# Changing a minibinder against a Parashewanella N-acetyltransferase

The starting design is a 68-residue minibinder that cannot be placed with confidence on its target, an N-acetyltransferase from Parashewanella.

Target sequence: MPDLMYREAKTQDWNFINLLNVNELKEHLNALWPYQNDRDQLSRIKRSKFYQCHSKIITYQDVDIGYISMKNTDTELVIEEFVLWYDDDEDEIATSVIEQLIIEPLTSGAQVISKARLNHPQIEVYERLGFRRYLETENRVYLRKII

Starting design: HLSPKMKYLQEALKIANDFDEYLEKRGKSMYDAGVVWIVEPIPSDPNDPKAKEVLELYKKFLEEYKKQ

In silico complex, binder last:
Amino acid sequence: MPDLMYREAKTQDWNFINLLNVNELKEHLNALWPYQNDRDQLSRIKRSKFYQCHSKIITYQDVDIGYISMKNTDTELVIEEFVLWYDDDEDEIATSVIEQLIIEPLTSGAQVISKARLNHPQIEVYERLGFRRYLETENRVYLRKII
Amino acid sequence: HLSPKMKYLQEALKIANDFDEYLEKRGKSMYDAGVVWIVEPIPSDPNDPKAKEVLELYKKFLEEYKKQ
Repeated sequence: MPDLMYREAKTQDWNFINLLNVNELKEHLNALWPYQNDRDQLSRIKRSKFYQCHSKIITYQDVDIGYISMKNTDTELVIEEFVLWYDDDEDEIATSVIEQLIIEPLTSGAQVISKARLNHPQIEVYERLGFRRYLETENRVYLRKII
Repeated sequence: HLSPKMKYLQEALKIANDFDEYLEKRGKSMYDAGVVWIVEPIPSDPNDPKAKEVLELYKKFLEEYKKQ
């Protein structure tokens, strides 16, 4: 993908990340409007999780279009969040991002975990890249690839 | 050359950043002030009738907060 670029997320990127992380925020905030303190607490929790991950901003044609948050454990790389907000060719962009940032840099034998909401279009992207479903909960699918 | 969806996101982002700047000039952040960026989700389709409503809600929230 020409013009696809990555940079480390900084504190200044929080508003962008927060706007894109709509589903998780919506789920909690729609129930909470009269309870301002609970909404403040949720924002603090999400901001804390942002600092616990290694996050990168995804840029296409000099426009920020998404982000990816990753966390290493002793045994695996976990893609905690991967969000794109783009009109065209989003699946092709998503494929290139996972190839360039996750698959290509990892050593053979490394394990990668990803997760998505049920029926999310990203599931198909992960499956085409060799991820296999290994756990499904009420609202999420977990996938795994061994590099 | 930005797509309509990306133009809409940039408008929402500008409002959020203006709010953060307002607080910063007063020695605060949204985190320190206990204020959460609280809005309806951004519609995926900028032509959705709710798209302008969401941006106006963002702007109204900022204007009301400034009156405190």

All structures and outcomes here are computed, not measured. Each variant is made from, and compared with, the parent sequence, meaning the best design so far.

## V35I

Predicted affinity for the V35I variant goes up. The binder now takes a definite position, with I35, in its first strand, just grazing target W14. Isoleucine adds one carbon while keeping the branching that suits a strand, but so faint a contact hardly explains the gain. V35I is carried forward.

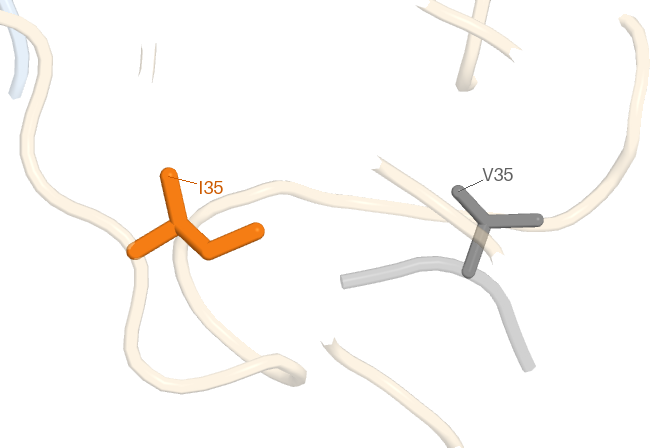
V35I, with the old binder laid onto the new pose, the old side chain gray and the new one orange; target residues, blue in close-ups, are too distant to be drawn here. Only one of the repeated predictions is pictured each time, with dashes for its possible hydrogen bonds; the description keeps to bonds found in a majority of the models.

## V39P

For binding to the target, V39P is predicted to be detrimental. Binder V39, in a loop, has no stable partner, and proline only brushes target R39. The binder shifts, gaining contacts with target K26, S43 and R47 while its L9 leaves target F16. Losing that hydrophobic packing may outweigh the additions. The parent sequence stays.

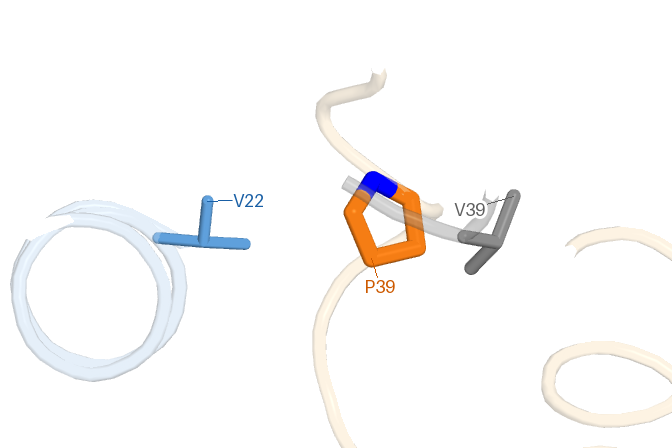
V39P, shown with target V22.

## D20E

Here's my read on D20E: probably a loss in predicted affinity. D20, in the binder's first helix, hydrogen-bonds to target N15; with glutamate, the binder has no reliable placement. The charge is unchanged, so the extra methylene may be carrying the carboxylate past its partner. D20 is retained.

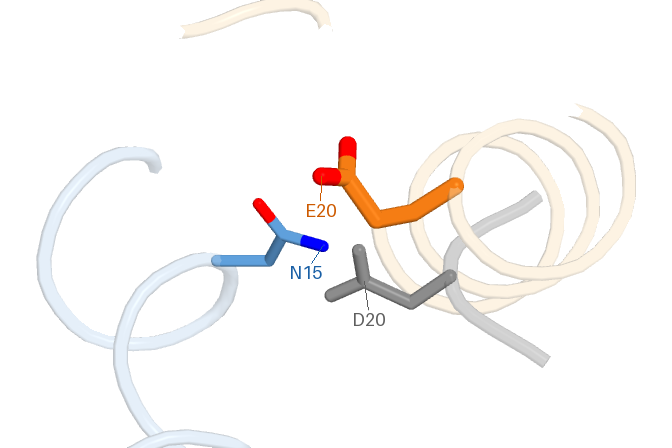
D20E, shown with target N15.

## A16M+D20E+W37F

Given A16M+D20E+W37F, the binder is expected to bind the target far worse. In the parent sequence, helix residues A16 and D20 both meet target N15, while W37, on the first strand, rests against target L19. The variant's position is uncertain. Methionine may crowd target N15, but D20E is already unfavorable alone, and the other two changes cannot be judged separately. None is kept.

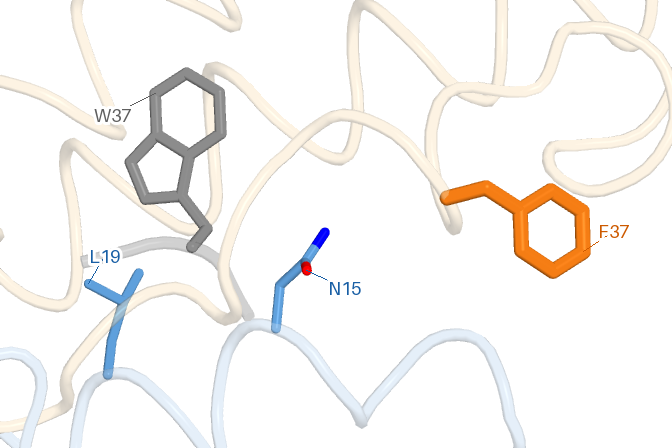
W37F with target N15 and L19, the variant laid onto the earlier design's pose.

## K5V+A12I+I38L

After K5V+A12I+I38L, modelled affinity is much lower. K5, in the binder's first helix, forms a salt bridge with target E27, lies against target W85 and D87, and makes a backbone hydrogen bond to the latter. Binder A12 meets target L19, and loop residue I38 meets target V22 and W33.

The variant finds no convincing placement and is dropped. Valine cannot replace lysine's charge or reach, a plausible cause, though the other changes may contribute.

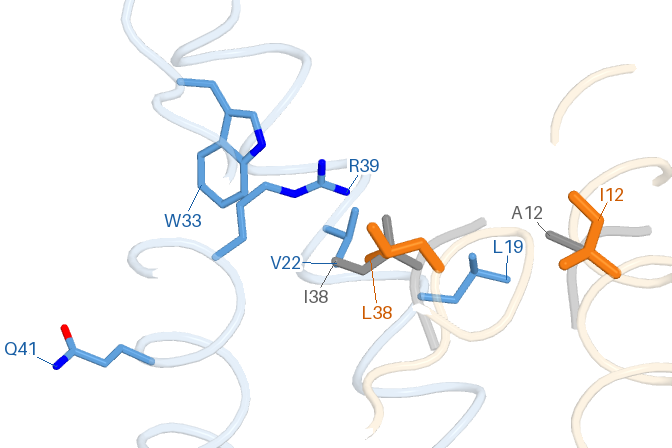
I38L and A12I, shown with target L19, V22, W33, R39 and Q41.

## Y31H+I38E

So, Y31H+I38E versus the parent sequence: the variant is predicted to bind much more weakly. Both binder loop residues start out in packing contacts, Y31 with target W14 and K49, and I38 with target V22 and W33. Afterward, no dependable arrangement emerges. Histidine offers a smaller ring, and glutamate brings charge to nonpolar neighbors; either could hurt. Both are discarded.

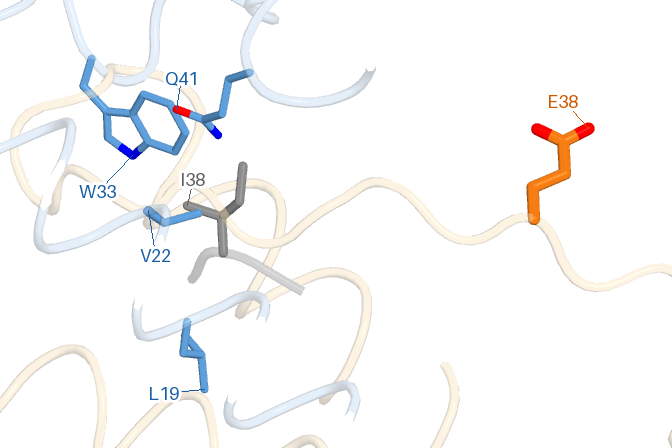
I38E with target L19, V22, W33 and Q41, the variant laid onto the earlier design's pose.

## Y8F+V36L+S44G

Predicted affinity for the Y8F+V36L+S44G variant goes down. Beforehand, the binder's helical Y8 skims target N23, its strand residue V36 sits against target N18, L42 and I45, and its loop residue S44 hydrogen-bonds to target K46. Glycine removes a hydroxyl and loosens the backbone, while leucine favors strands less than valine does. The variant cannot be placed reliably, so the cause stays open. The parent sequence stands.

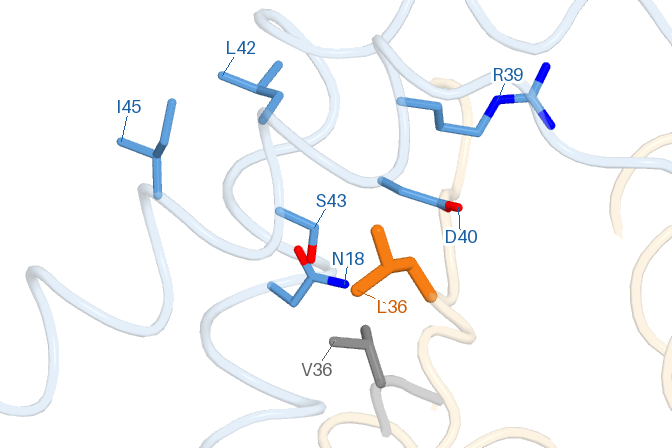
V36L, shown with target N18, R39, D40, L42, S43 and I45.

## L13V+I42V

For binding to the target, L13V+I42V is predicted to be highly beneficial. In the binder's first helix, V13 touches the same target residues as leucine did: N15, F16 and L19. In its second strand, I42 had no lasting contact, whereas V42 makes a backbone hydrogen bond to target R44.

Binder K5 also trades its hydrogen bond to target D87 for one to the backbone of target Y86, and binder S3 and M6 lose some packing. Smaller side chains may let the binder seat better, though this variant does not separate the two. Both join V35I in the parent sequence.

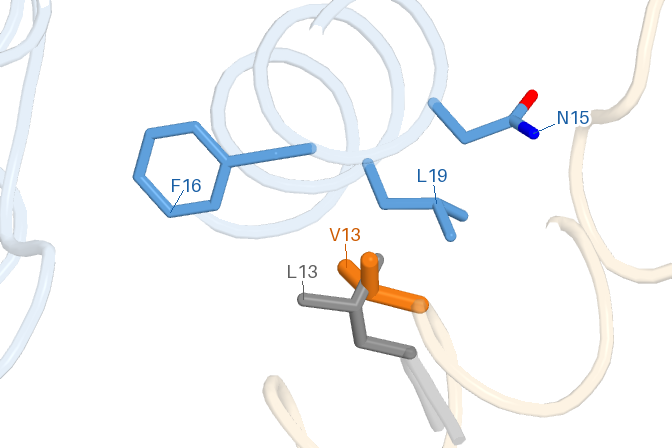
L13V, shown with target N15, F16 and L19.

## Y8G+Q10N+A16L

My read on Y8G+Q10N+A16L: probably a large loss in computed affinity. All three lie in the binder's first helix. G8 gives up a faint contact with target N23, N10 stays at the fringe of target V63, and L16 reaches target L19 as well as N15.

Despite some new contacts elsewhere, binder L9, V13 and V36 lose their packing against target L20, N15 and R44, respectively. Leucine may wedge the helix away, and glycine may destabilize it. The variant is set aside.

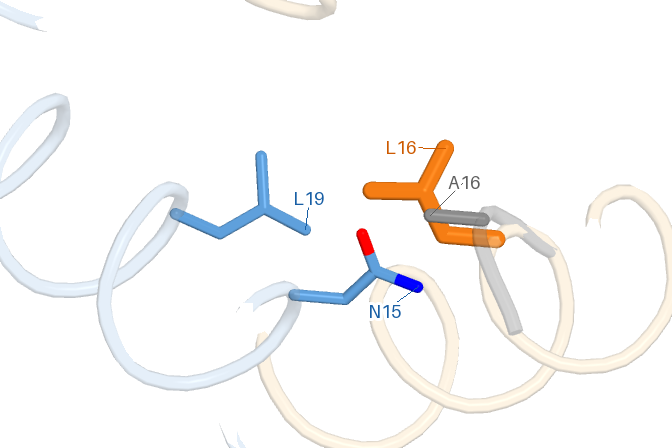
A16L, shown with target N15 and L19.

## A12S+W37F+V39P

If the binder is given A12S+W37F+V39P, it is expected to bind the target better. Binder S12 grazes target L19 as alanine did, and F37 preserves both the backbone hydrogen bond to target N18 and the packing against target L19. P39 adds a light touch on that same leucine, while binder M6 moves from target V63 to W85.

These modest differences do not clearly explain the gain. V39P was unfavorable alone in an earlier parent sequence, so either its effect depends on context or its companions outweigh it. All three are carried forward.

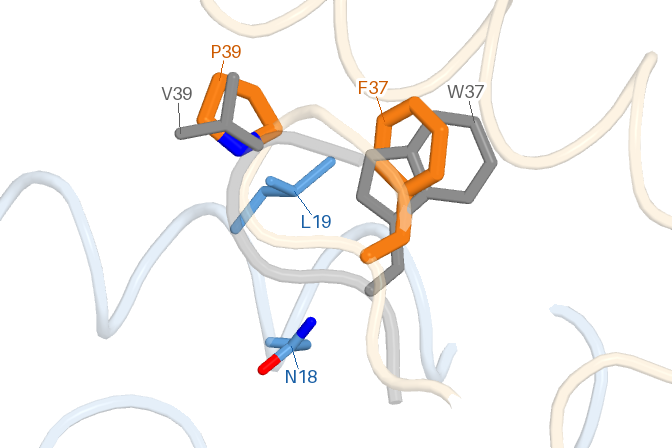
W37F and V39P, shown with target N18 and L19.

## S3H+Y8P+L9F

After S3H+Y8P+L9F, predicted affinity is lower. In the binder's opening loop, S3 hydrogen-bonds to target D87, whereas H3 bonds to target E27 and W85. Binder F9 adds target F16 to leucine's partners, L19, L20 and W85, and P8 loses touch with target N23.

Binder H1 gains hydrogen bonds too, but K5 loses its salt bridge to target E27 and its hold on target Y86. The new contacts may not repay that loss, and proline may distort the helix. Nothing is kept.

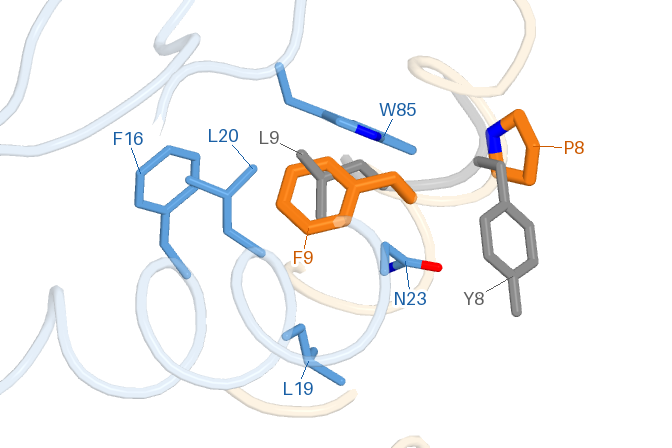
L9F and Y8P, shown with target F16, L19, L20, N23 and W85.

## L9Y

So, L9Y versus the parent sequence: the variant is modelled to bind far more weakly. Tyrosine hydrogen-bonds to the backbone of target F16 and L20 and packs among target F16, L19 and L20, but lacks leucine's contact with target W85. Binder K5 and M6 both let go of target Y86. The long, polar-tipped ring probably fits this hydrophobic patch only by displacing the start of the helix. L9 stays.

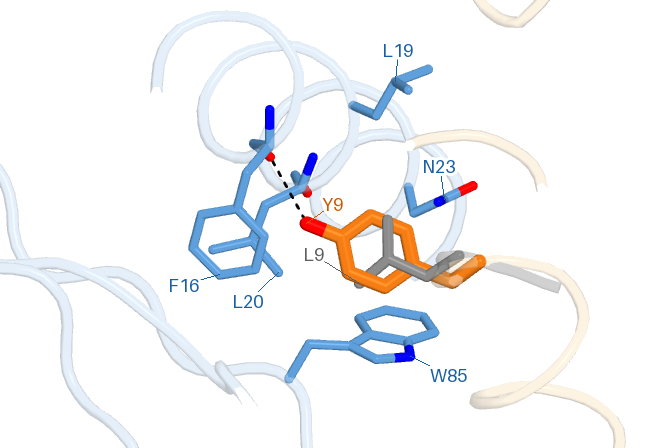
L9Y, shown with target F16, L19, L20, N23 and W85.

## Y8W+N17F+Y31I

Predicted affinity for the Y8W+N17F+Y31I variant goes down sharply. Binder W8 rests more fully on target N23, and I31 lies against target R47, as Y31 does in the current parent sequence. In the first helix, however, N17 hydrogen-bonds to target N15, which F17 scarcely reaches. Losing that polar pairing is the most visible explanation, although it is not tested alone. The parent sequence is unchanged.

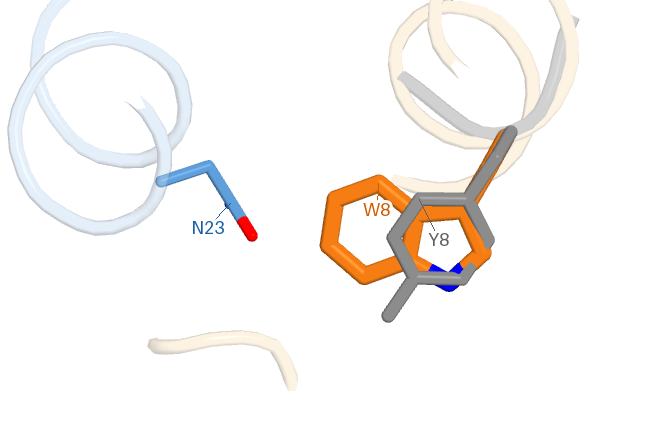
Y8W, shown with target N23.

## L9V+V13K+V36K

For binding to the target, L9V+V13K+V36K is computed to be severely detrimental. Binder L9 and V13 normally cover the patch around target L19, and V36 by now sits against target D40, S43 and R44. The variant has no trustworthy placement. Valine shortens the reach of position 9, K13 brings charge to a largely nonpolar surface, and K36 could be repelled by target R44. All three are dropped.

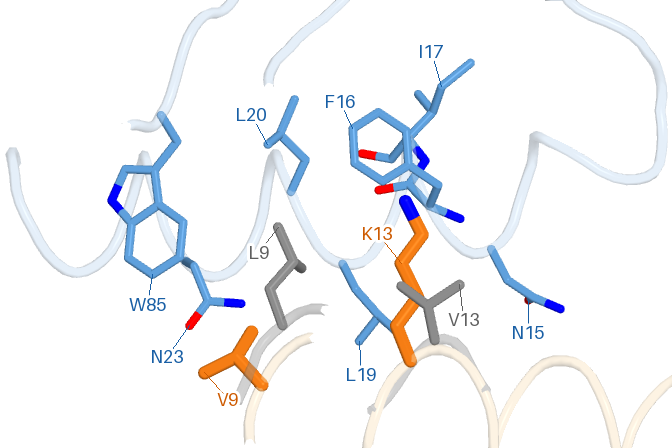
L9V and V13K with target N15, F16, I17, L19, L20, N23 and W85, the variant laid onto the earlier design's pose.

## A16V+V36L+P39Q

Here's my read on A16V+V36L+P39Q: probably a steep loss in predicted affinity. Binder V16 and L36 keep their predecessors' partners, while Q39 loses proline's light contact with target L19. Binder F37, though unchanged, loses both its backbone hydrogen bond to target N18 and its packing against target L19. Added bulk or a looser loop may pull the strand out of position. The variant is not kept.

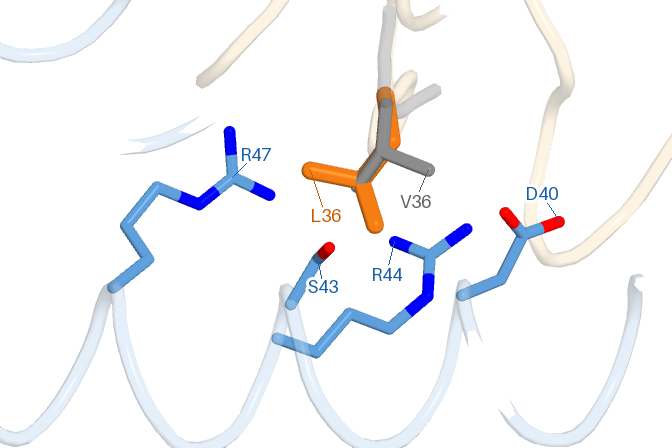
V36L, shown with target D40, S43, R44 and R47.

## V13L

If the binder is given V13L, it is predicted to bind far worse. Leucine still meets target N15, F16 and L19, and some packing appears elsewhere, but binder K5 stops packing against target Y86, and binder V36 against target D40 and R44.

This reversal isolates position 13 and suggests that L13V mattered in the earlier gain. Compact valine seems to let helix and strand sit on the target together, and it stays.

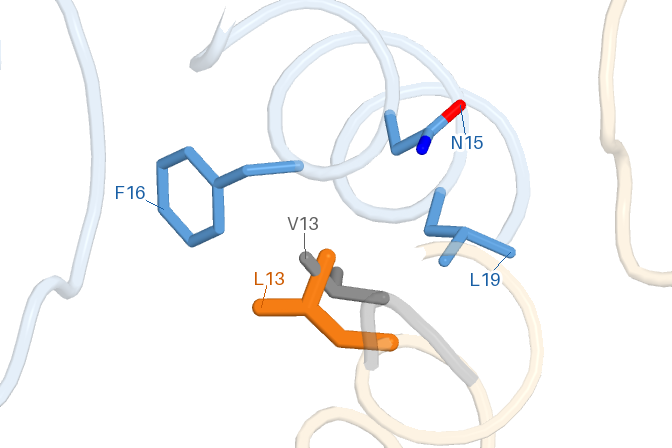
V13L, shown with target N15, F16 and L19.

## L2F+P39A

After L2F+P39A, computed affinity is much lower. Both binder loop positions lose their partners: target V63 for position 2, and the lightly touched target L19 for position 39. New contacts form elsewhere, but binder F37 again comes off target L19. That happens in both variants replacing P39, hinting that proline braces the neighboring strand, though neither isolates it. The parent sequence is retained.

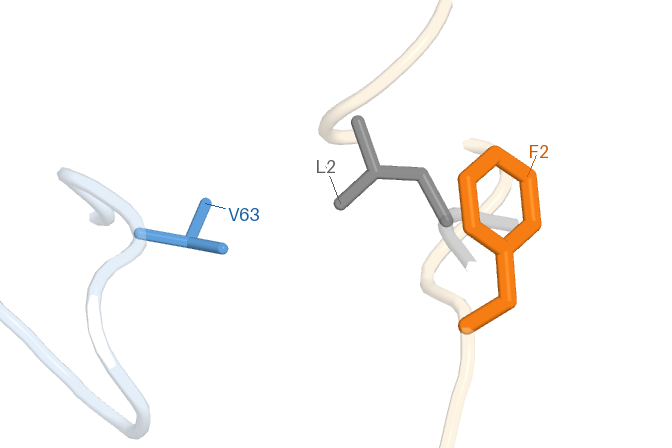
L2F, shown with target V63.

## The resulting design

The best design combines A12S+L13V+V35I+W37F+V39P+I42V. It is predicted to bind far better than the starting design, with a confidently modelled interface.

Final sequence: HLSPKMKYLQESVKIANDFDEYLEKRGKSMYDAGIVFIPEPVPSDPNDPKAKEVLELYKKFLEEYKKQ

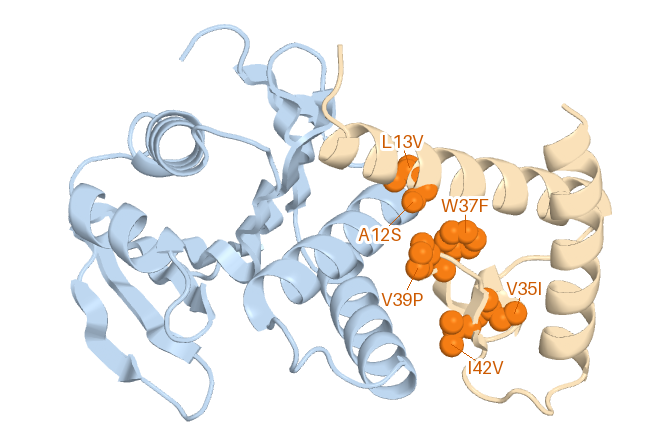
The whole final complex, with the target pale blue, the binder pale orange and the side chains that differ from the start as orange spheres.

## What this target wants from a binder

The predictions favor a helix with closely sized aliphatic side chains: leucine at binder position 9 against target L19, L20 and W85, and valine at 13 against target N15, F16 and L19. At one end, binder K5 supplies a positive charge for target E27, S3 hydrogen-bonds to target D87, and nonpolar M6 covers target I65, W85 and Y86. At the other, small A16 and polar N17 and D20 surround target N15.

Along the binder's first strand and the following loop, they favor compact V36 against target D40, S43 and R44, aromatic F37 on target L19, and hydrophobic I38 on target V22 and R39. Backbone hydrogen bonds to target N18 and R39 tie this segment down, and proline at binder position 39 may support it in the final sequence.

The clearest things to avoid are tyrosine at binder position 9, leucine at 13 and glutamate at 20, each unfavorable alone. Combined changes argue more tentatively against charge at 13, 36 or 38, extra bulk at 16 or 36, and removing K5 or N17. A larger side chain can gain contacts locally while costing others far away, so judge each change across the whole interface.